# A nanobody against a Pseudomonas DUF7673 protein

The target, a DUF7673 domain-containing protein from Pseudomonas (possibly one domain of it): MDMATRSALEHLLALAERDTTQSSKVANFLLAWWNAPENGGFDFADLYGLNQQTASCCGVVFSWIAQNGATPEAIGYAPRFRALALKWHGIK

The starting nanobody: EVQLVESGGGLVQAGDSLRLSCTASGRYTSFYILAWFRQAPGKEREFVSVIARSVGITDYADSVRGRFSISADSAKNTVYLQMNSLKPEDTAVYYCAVARRASGRRASDEERYDHWGQGTQVTVSS

In silico complex, binder last:
């Protein structure tokens, strides 16, 4: 993964790890990449609820996924994505 | 469009076991969490149990913990509620519900869920 795409992914991860109104939408984007059947899909209309920088980062990561066909696990992000899936289910 | 179909309800005696099933059908059955709620006559609907399949996490209302067990069969898009040691106070209409995505809402919050089944009646006689 090139530095520009990694920077975009890191921006998205940092936001998804917070509790802002955009955080859950970005989490859905990332978790759908990882395992949509069991994490849920991503609604493209949710891009309209993101600021322009964040929506652009989704585009950069999406383009990279389309060209490389790799999972977060394949690029060493499995623990961070697992933590994200544990954060957002709302189960105590 | 998705439909949730509950089955397995019925009339049983106190101490009996019963297994409820909820099958999701339709085009897009990708769900983040799947849950059971119940509503007894004259009472508000209450949370019973929830599962997040991708991480294998479950939870239960205190009133059913240790007696009820939730599980899922992802290949069949089905979630189960095994109800053991049933009591008359478990008498209710049981509803299956699903949430499609991450949200800031708690899994016990009815507003978290996007789709609901029609419900199945469970009656436990003493």
């Amino acid at each position: 993964m090139d530095m520009a795409t990694r920077s975009a992914l890191e921006h998205l991860l940092a936001l998804a790890e917070r509790d802002t109104t955009q955080s859950s939408k970005v989490a859905n984007f990332l978790l759908a990449w990882w395992n949509a059947p069991e994490n849920g899909g991503f609604d493209f209309a949710d891009l309209y609820g993101l600021n322009q920088q964040t929506a652009s980062c989704c585009g950069v990561v999406f383009s990279w996924i389309a060209q490389n066909g790799a999972t977060p696990e394949a690029i060493g992000y499995a623990p961070r994505f697992r933590a994200l899936a544990l954060k957002w289910h709302g189960i105590k | 469009e998705v439909q949730l179909v509950e089955s397995g309800g019925g009339l049983v005696q106190a101490g009996d076991s019963l297994r409820l099933s909820c099958t999701a059908s339709g085009r897009y059955t990708s769900f983040y969490i799947l849950a059971w709620f119940r509503q007894a006559p004259g009472k508000e609907r209450e949370f019973v149990s929830v599962i997040a399949r991708s991480v294998g996490i479950t939870d239960y209302a205190d009133s059913v913990r240790g007696r009820f067990s939730i599980s899922a069969d992802s290949a069949k898009n089905t979630v189960y509620l095994q109800m053991n040691s049933l009591k008359p106070e478990d008498t209710a209409v049981y509803y299956c519900a699903v949430a499609r995505r991450a949200s800031g809402r708690r899994a016990s919050d009815e507003e978290r869920y996007d789709h609901w089944g029609q419900g199945t009646q469970v009656t436990v006689s003493s």

The target site combines helical residues, including N28, A36 to N39, D46, A85, L86 and W88, with loop residues, including D19 to T21 and H89 to K92. Numbering runs sequentially along each chain, without an antibody scheme. All structures and binding changes here are computed predictions, unconfirmed by measurement. Each round mutates the best design so far and is compared with it.

## CDR1 and CDR3

What is the predicted consequence of S108Y for target engagement?

Probably stronger engagement, and the mutation is carried forward. S108 in CDR3 has no steady target contact, whereas tyrosine hydrogen-bonds to the backbone of target K92. Its longer reach plausibly spans a gap that serine cannot. Binder Y32 also gains packing against target A85.

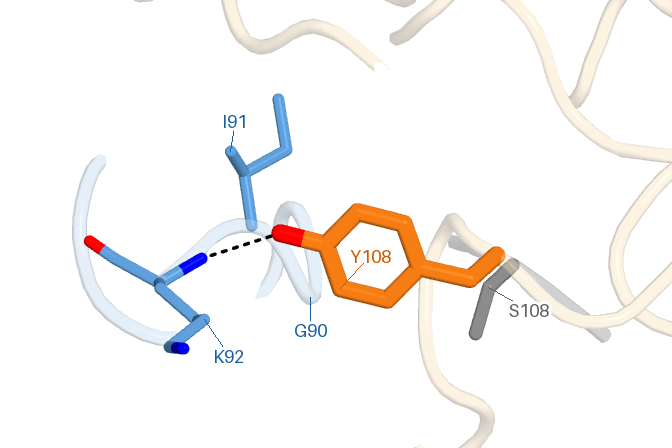
S108Y near target G90, I91 and K92, with the old side chain gray, the new one orange and target residues blue. In every panel, a dashed line is a polar contact in that particular model; the text counts only contacts that most of the models share.

Is the predicted effect of Y28W/F31V on affinity positive, negative or null?

Negative. Both sit in CDR1, where position 28 makes no steady contact and position 31 only grazes target P37 to G40, before and after. Elsewhere, binder R53 and S74 lose contact with target E38, and Y32 with target A85, although S30 gains target G40. The cost may come indirectly from a shifted loop.

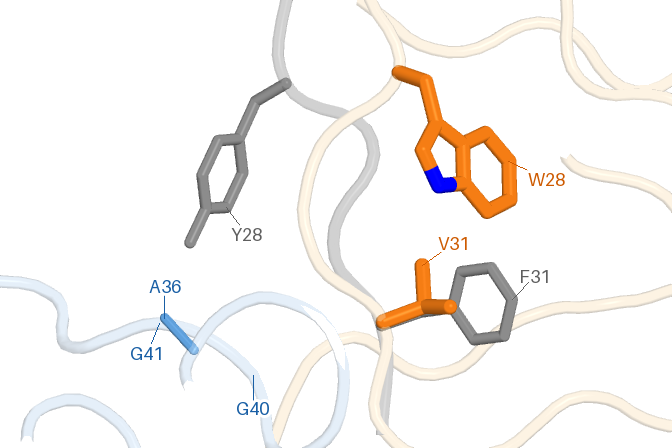
Y28W/F31V near target A36, G40 and G41.

Is R105S/R112Y expected to strengthen or weaken the complex?

It is expected to weaken it greatly, and no reliable binding pose emerges. In CDR3, R105 only brushes target G90, but R112 hydrogen-bonds to the backbone of target W88 and H89. Tyrosine cannot reproduce arginine's array of donors, making R112Y the likelier cause, though the pair is not separated.

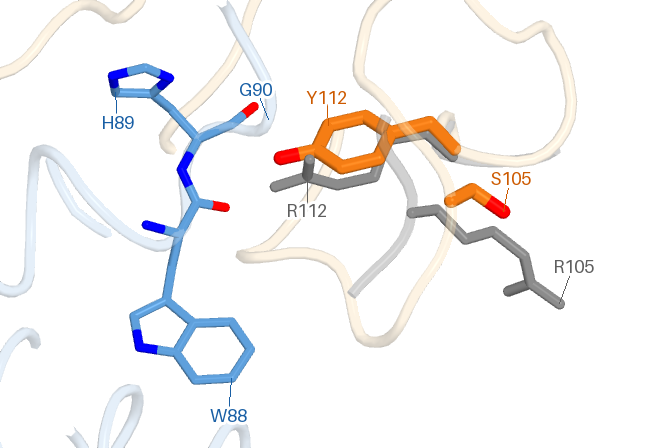
R105S/R112Y, overlaid on the earlier design's pose, near target W88, H89 and G90.

Is Y32Q/Y108L predicted to bind less or more avidly than the best design so far?

Far less avidly, with no dependable pose. Y32 in CDR1 lies against target N39, A85, W88 and H89 and hydrogen-bonds to the backbone of A85 and H89. Y108 bonds to target K92. Glutamine gives up a broad nonpolar surface and leucine has no hydroxyl, so either could contribute.

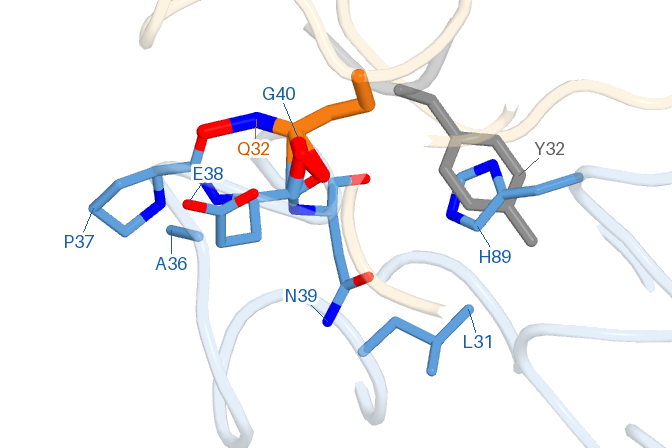
Y32Q near target L31, P37, N39 and H89.

Does A102D outperform the best design so far in predicted binding?

No, it underperforms badly, and the complex cannot be modelled with confidence. A102 in CDR3 rests on target W88 while its backbone hydrogen-bonds to target N28. Aspartate probably forces a charge, costly to strip of water, into a snug spot suited to a methyl group.

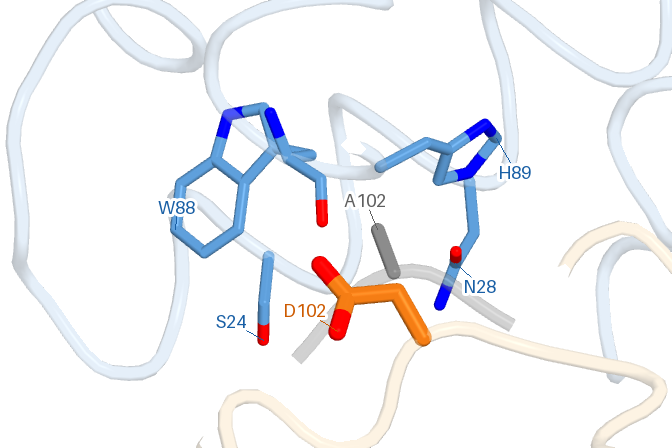
A102D near target S24, N28, W88 and H89.

## CDR2 and the loops beside it

Would A52W/D59Y be preferred for engaging the target?

No, the best design so far is predicted to bind far better, and the variant finds no convincing pose. In CDR2, A52 sits against target H89 and D59 against target I91. Two large rings may overcrowd surfaces that already meet, though their separate effects are unknown.

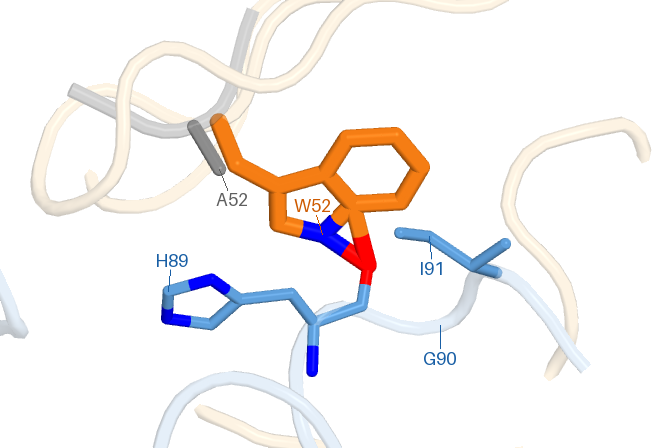
A52W near target H89, G90 and I91.

What is V55S predicted to do to target engagement?

Probably weaken it a great deal. V55 in CDR2 covers target A85 and L86, whereas serine makes no steady contact. Binder R53 and S54 also lose contacts with target P37 and E38, while S30 gains a hydrogen bond to P37. A small polar group seems a poor match for this hydrophobic patch.

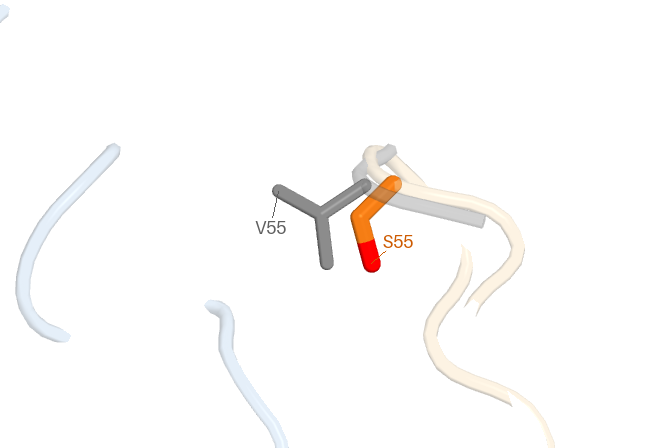
V55S, with the old binder overlaid on the new pose and no target residue close enough to draw.

Is the computed effect of A107V on affinity positive, negative or null?

Strongly negative. Valine keeps this CDR3 position against target G90 and I91 but loses alanine's backbone-to-backbone hydrogen bond with G90. The bond from binder Y108 to target K92 also goes, as does Y32 packing on target A85. The branched side chain probably holds the two backbones apart.

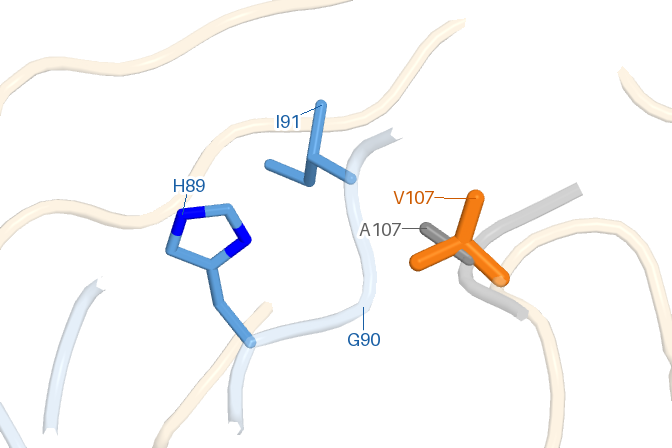
A107V near target H89, G90 and I91.

Does V55W strengthen or weaken the modelled complex?

It weakens it. Tryptophan still covers target A85 and L86, but binder S54 trades its hydrogen bond with target N39 for one with E38, and D59 leaves target I91. A new bond from binder R106 to target G90 evidently does not compensate. With serine also disfavored, position 55 seems to need moderate size as well as hydrophobicity.

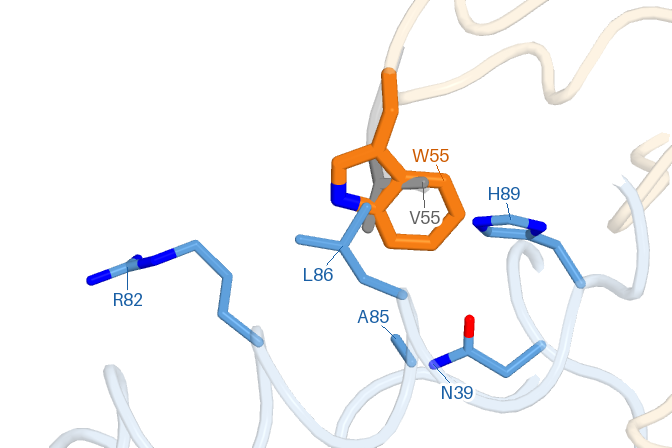
V55W near target N39, R82, A85, L86 and H89.

Should S30G/V55S be expected to bind less or more avidly?

Less avidly. Glycine in CDR1 keeps only a trace of S30's contact with target P37, and S55 merely grazes target L86. Hydrogen bonds from binder S74 to target E38 and from Y108 to target K92 disappear. Lost hydrophobic packing is again a likely factor, but the contacts do not explain why the drop is smaller than for V55S alone.

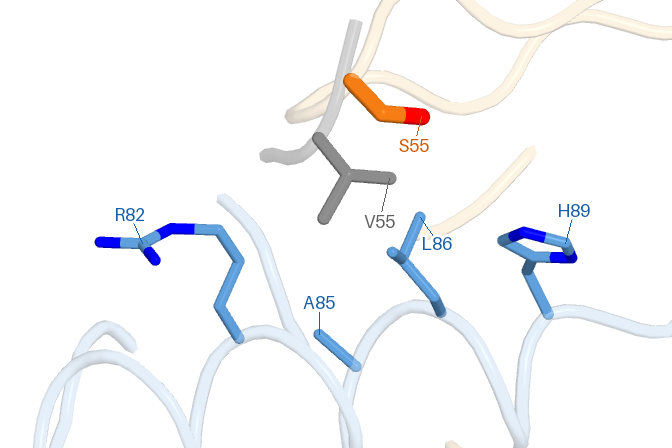
V55S near target R82, A85, L86 and H89.

## Around target W88 and H89

Is F31M/S103H predicted to outperform the best design so far?

No, it falls far short. Position 31 in CDR1 still skims target P37 and E38 but leaves N39 and G40, and position 103 in CDR3 still skims target S24 and W88. Binder Y32 loses target A85, and S74 its bond to target E38. These modest changes do not account for so large a drop.

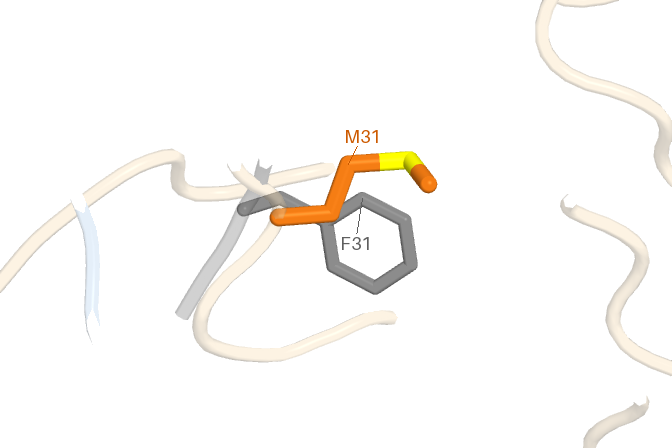
F31M, with no target residue close enough to draw.

Would the predictions prefer Y28W/I57T for engaging the target?

No, neither design is expected to bind appreciably better, and the mutations are not kept. Position 28 still lacks steady contact. In CDR2, I57 touches target L86 and I91, while threonine keeps I91 and exchanges L86 for packing and a hydrogen bond with target H89, perhaps an even trade. This also casts suspicion on F31V in the earlier pairing with Y28W.

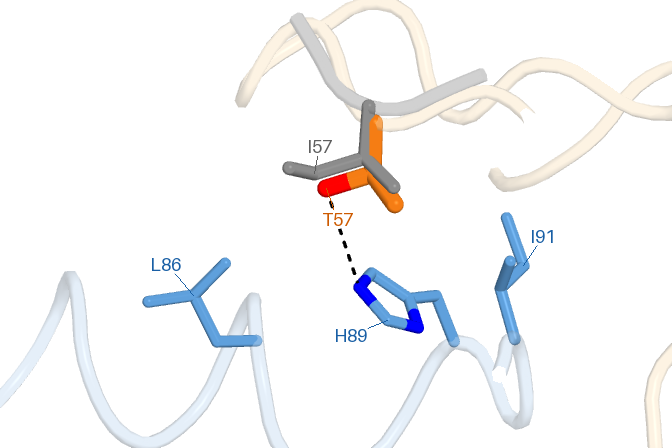
I57T near target L86, H89 and I91.

What consequence is predicted for G104F?

Probably much weaker engagement, with no trustworthy pose. G104 in CDR3 is only just in contact with target W88. A rigid, nonpolar ring may fit poorly between that tryptophan and the polar target loop of D19, T20 and T21.

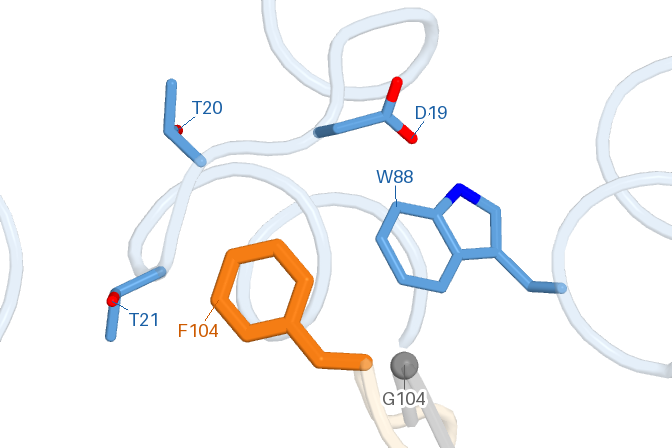
G104F near target D19, T20, T21 and W88.

Is the effect of Y32L on predicted affinity positive, negative or null?

Roughly null, so tyrosine stays. Leucine still packs against target N39, W88 and H89, but loses A85 and both hydrogen bonds. Binder S30 swaps contact with target P37 for a bond to A36, and Y108 loses its bond to target K92. Nonpolar packing thus seems to matter more at position 32 than the hydrogen bonds do.

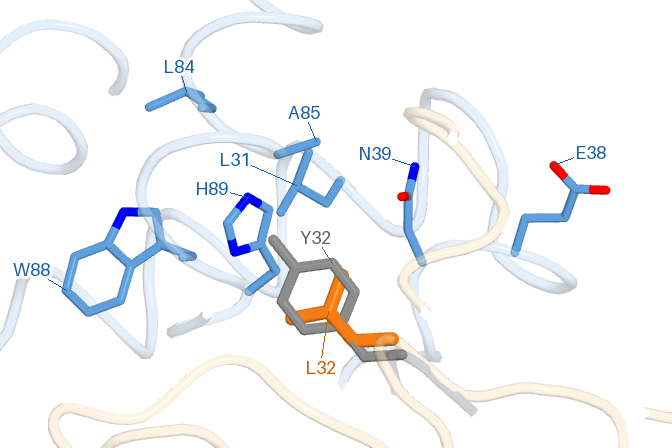
Y32L near target L31, N39, A85, W88 and H89.

## Across the three loops

Is I57V/T58Y/R106H expected to strengthen or weaken the complex?

It is expected to strengthen it, and all three mutations are carried forward. In CDR2, the shorter V57 exchanges target L86 for H89 and keeps I91, while position 58 only brushes I91 before and after. Position 106 in CDR3 stays marginal to target G90. Valine may fit more neatly, but the contacts change little and no single mutation can be credited.

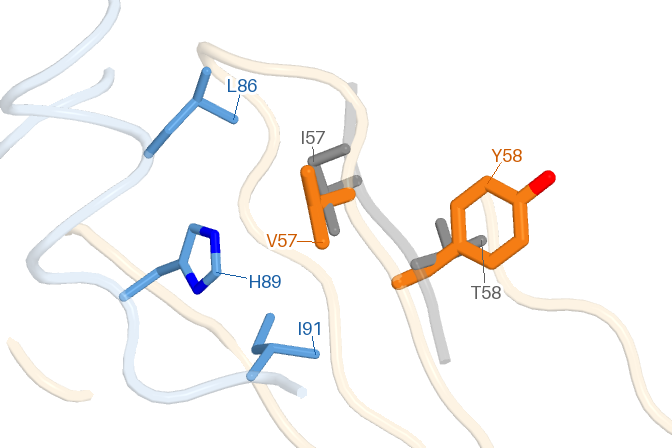
I57V/T58Y near target L86, H89 and I91.

Does Y32S/R101V bind less or more avidly in the prediction?

Less avidly. S32 hydrogen-bonds to target H89 but gives up all of tyrosine's packing. In CDR3, R101 lies against target N28 and forms salt bridges with target D43 and D46, whereas valine only grazes target N28 and G41. Lost packing and lost charge pairing could both contribute.

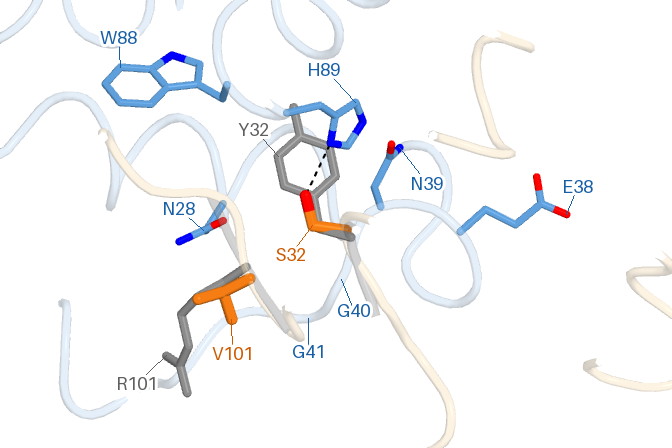
Y32S/R101V near target N28, N39, G41, W88 and H89.

Is Y32M/S54W/S103R expected to outperform the best design so far?

No, it does far worse and yields no credible pose. The mutations remove Y32's ring, replace the CDR2 serine that touches target E38 and hydrogen-bonds to N39, and put a long cation where S103 skims target S24 and W88. Since leucine is tolerated at 32, crowding at 54 or 103 is plausible, but unproven.

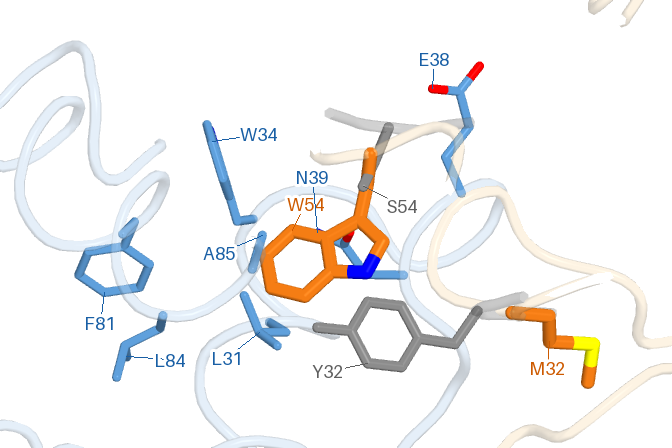
Y32M/S54W, overlaid on the earlier design's pose, near target L31, W34, E38, N39 and A85.

Would G104R/H106S be preferred for engaging the target?

Yes, it is predicted to bind better, and both mutations are kept. R104 packs against target W88, which glycine hardly reaches. Position 106 remains marginal to target G90, and binder Y108 gains packing on target I91. Unlike phenylalanine, arginine is flexible and charged, which may let it lie along the tryptophan while suiting the polar loop nearby. Its contribution is not isolated from that of H106S.

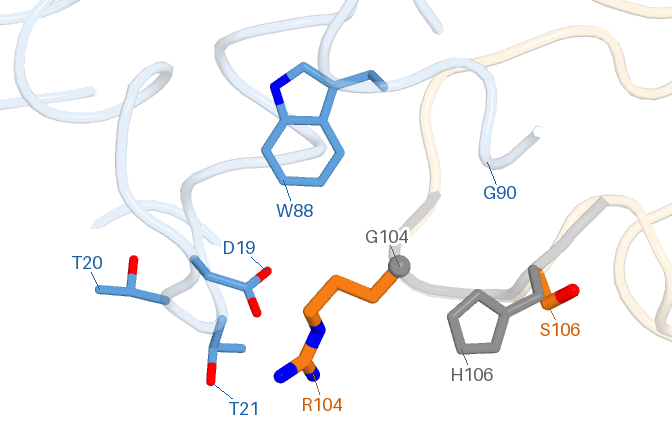
G104R/H106S near target D19, T20, T21, W88 and G90.

## What this target wants

The best design overall carries I57V/T58Y/G104R/R106S/S108Y relative to the start. Its interface is modelled with confidence, and it is predicted to bind far better than the starting nanobody.

The final sequence: EVQLVESGGGLVQAGDSLRLSCTASGRYTSFYILAWFRQAPGKEREFVSVIARSVGVYDYADSVRGRFSISADSAKNTVYLQMNSLKPEDTAVYYCAVARRASRRSAYDEERYDHWGQGTQVTVSS

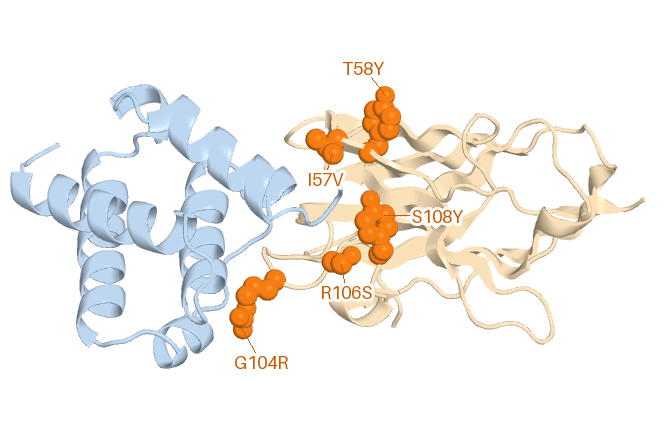
The whole final complex, with the target pale blue, the binder pale orange and side chains that differ from the start as orange spheres.

The predictions favor a binder that fits closely around target W88 to K92. They favor alanine at binder 102 and 107, where the backbone hydrogen-bonds to target N28 and G90, and tyrosine at 108 to reach target K92. Position 32 appears to need a substantial packing side chain, with tyrosine and leucine about equal. Valine suits 55 against target A85 and L86, while 57 is more permissive.

The best design also has arginines at 101 for target D46, at 104 for target W88, and at 112 for the backbone of target W88 and H89. It keeps F31, A52 and S54. Changes at all of these positions except 104 come only in combinations, so their individual importance is less certain.

The predictions disfavor aspartate at 102, valine at 107, phenylalanine at 104, and both serine and tryptophan at 55. Large rings at 52 or 54 also deserve caution, as do changes at 31 and 103, which appear only in variants predicted to bind worse despite their light contact with the target.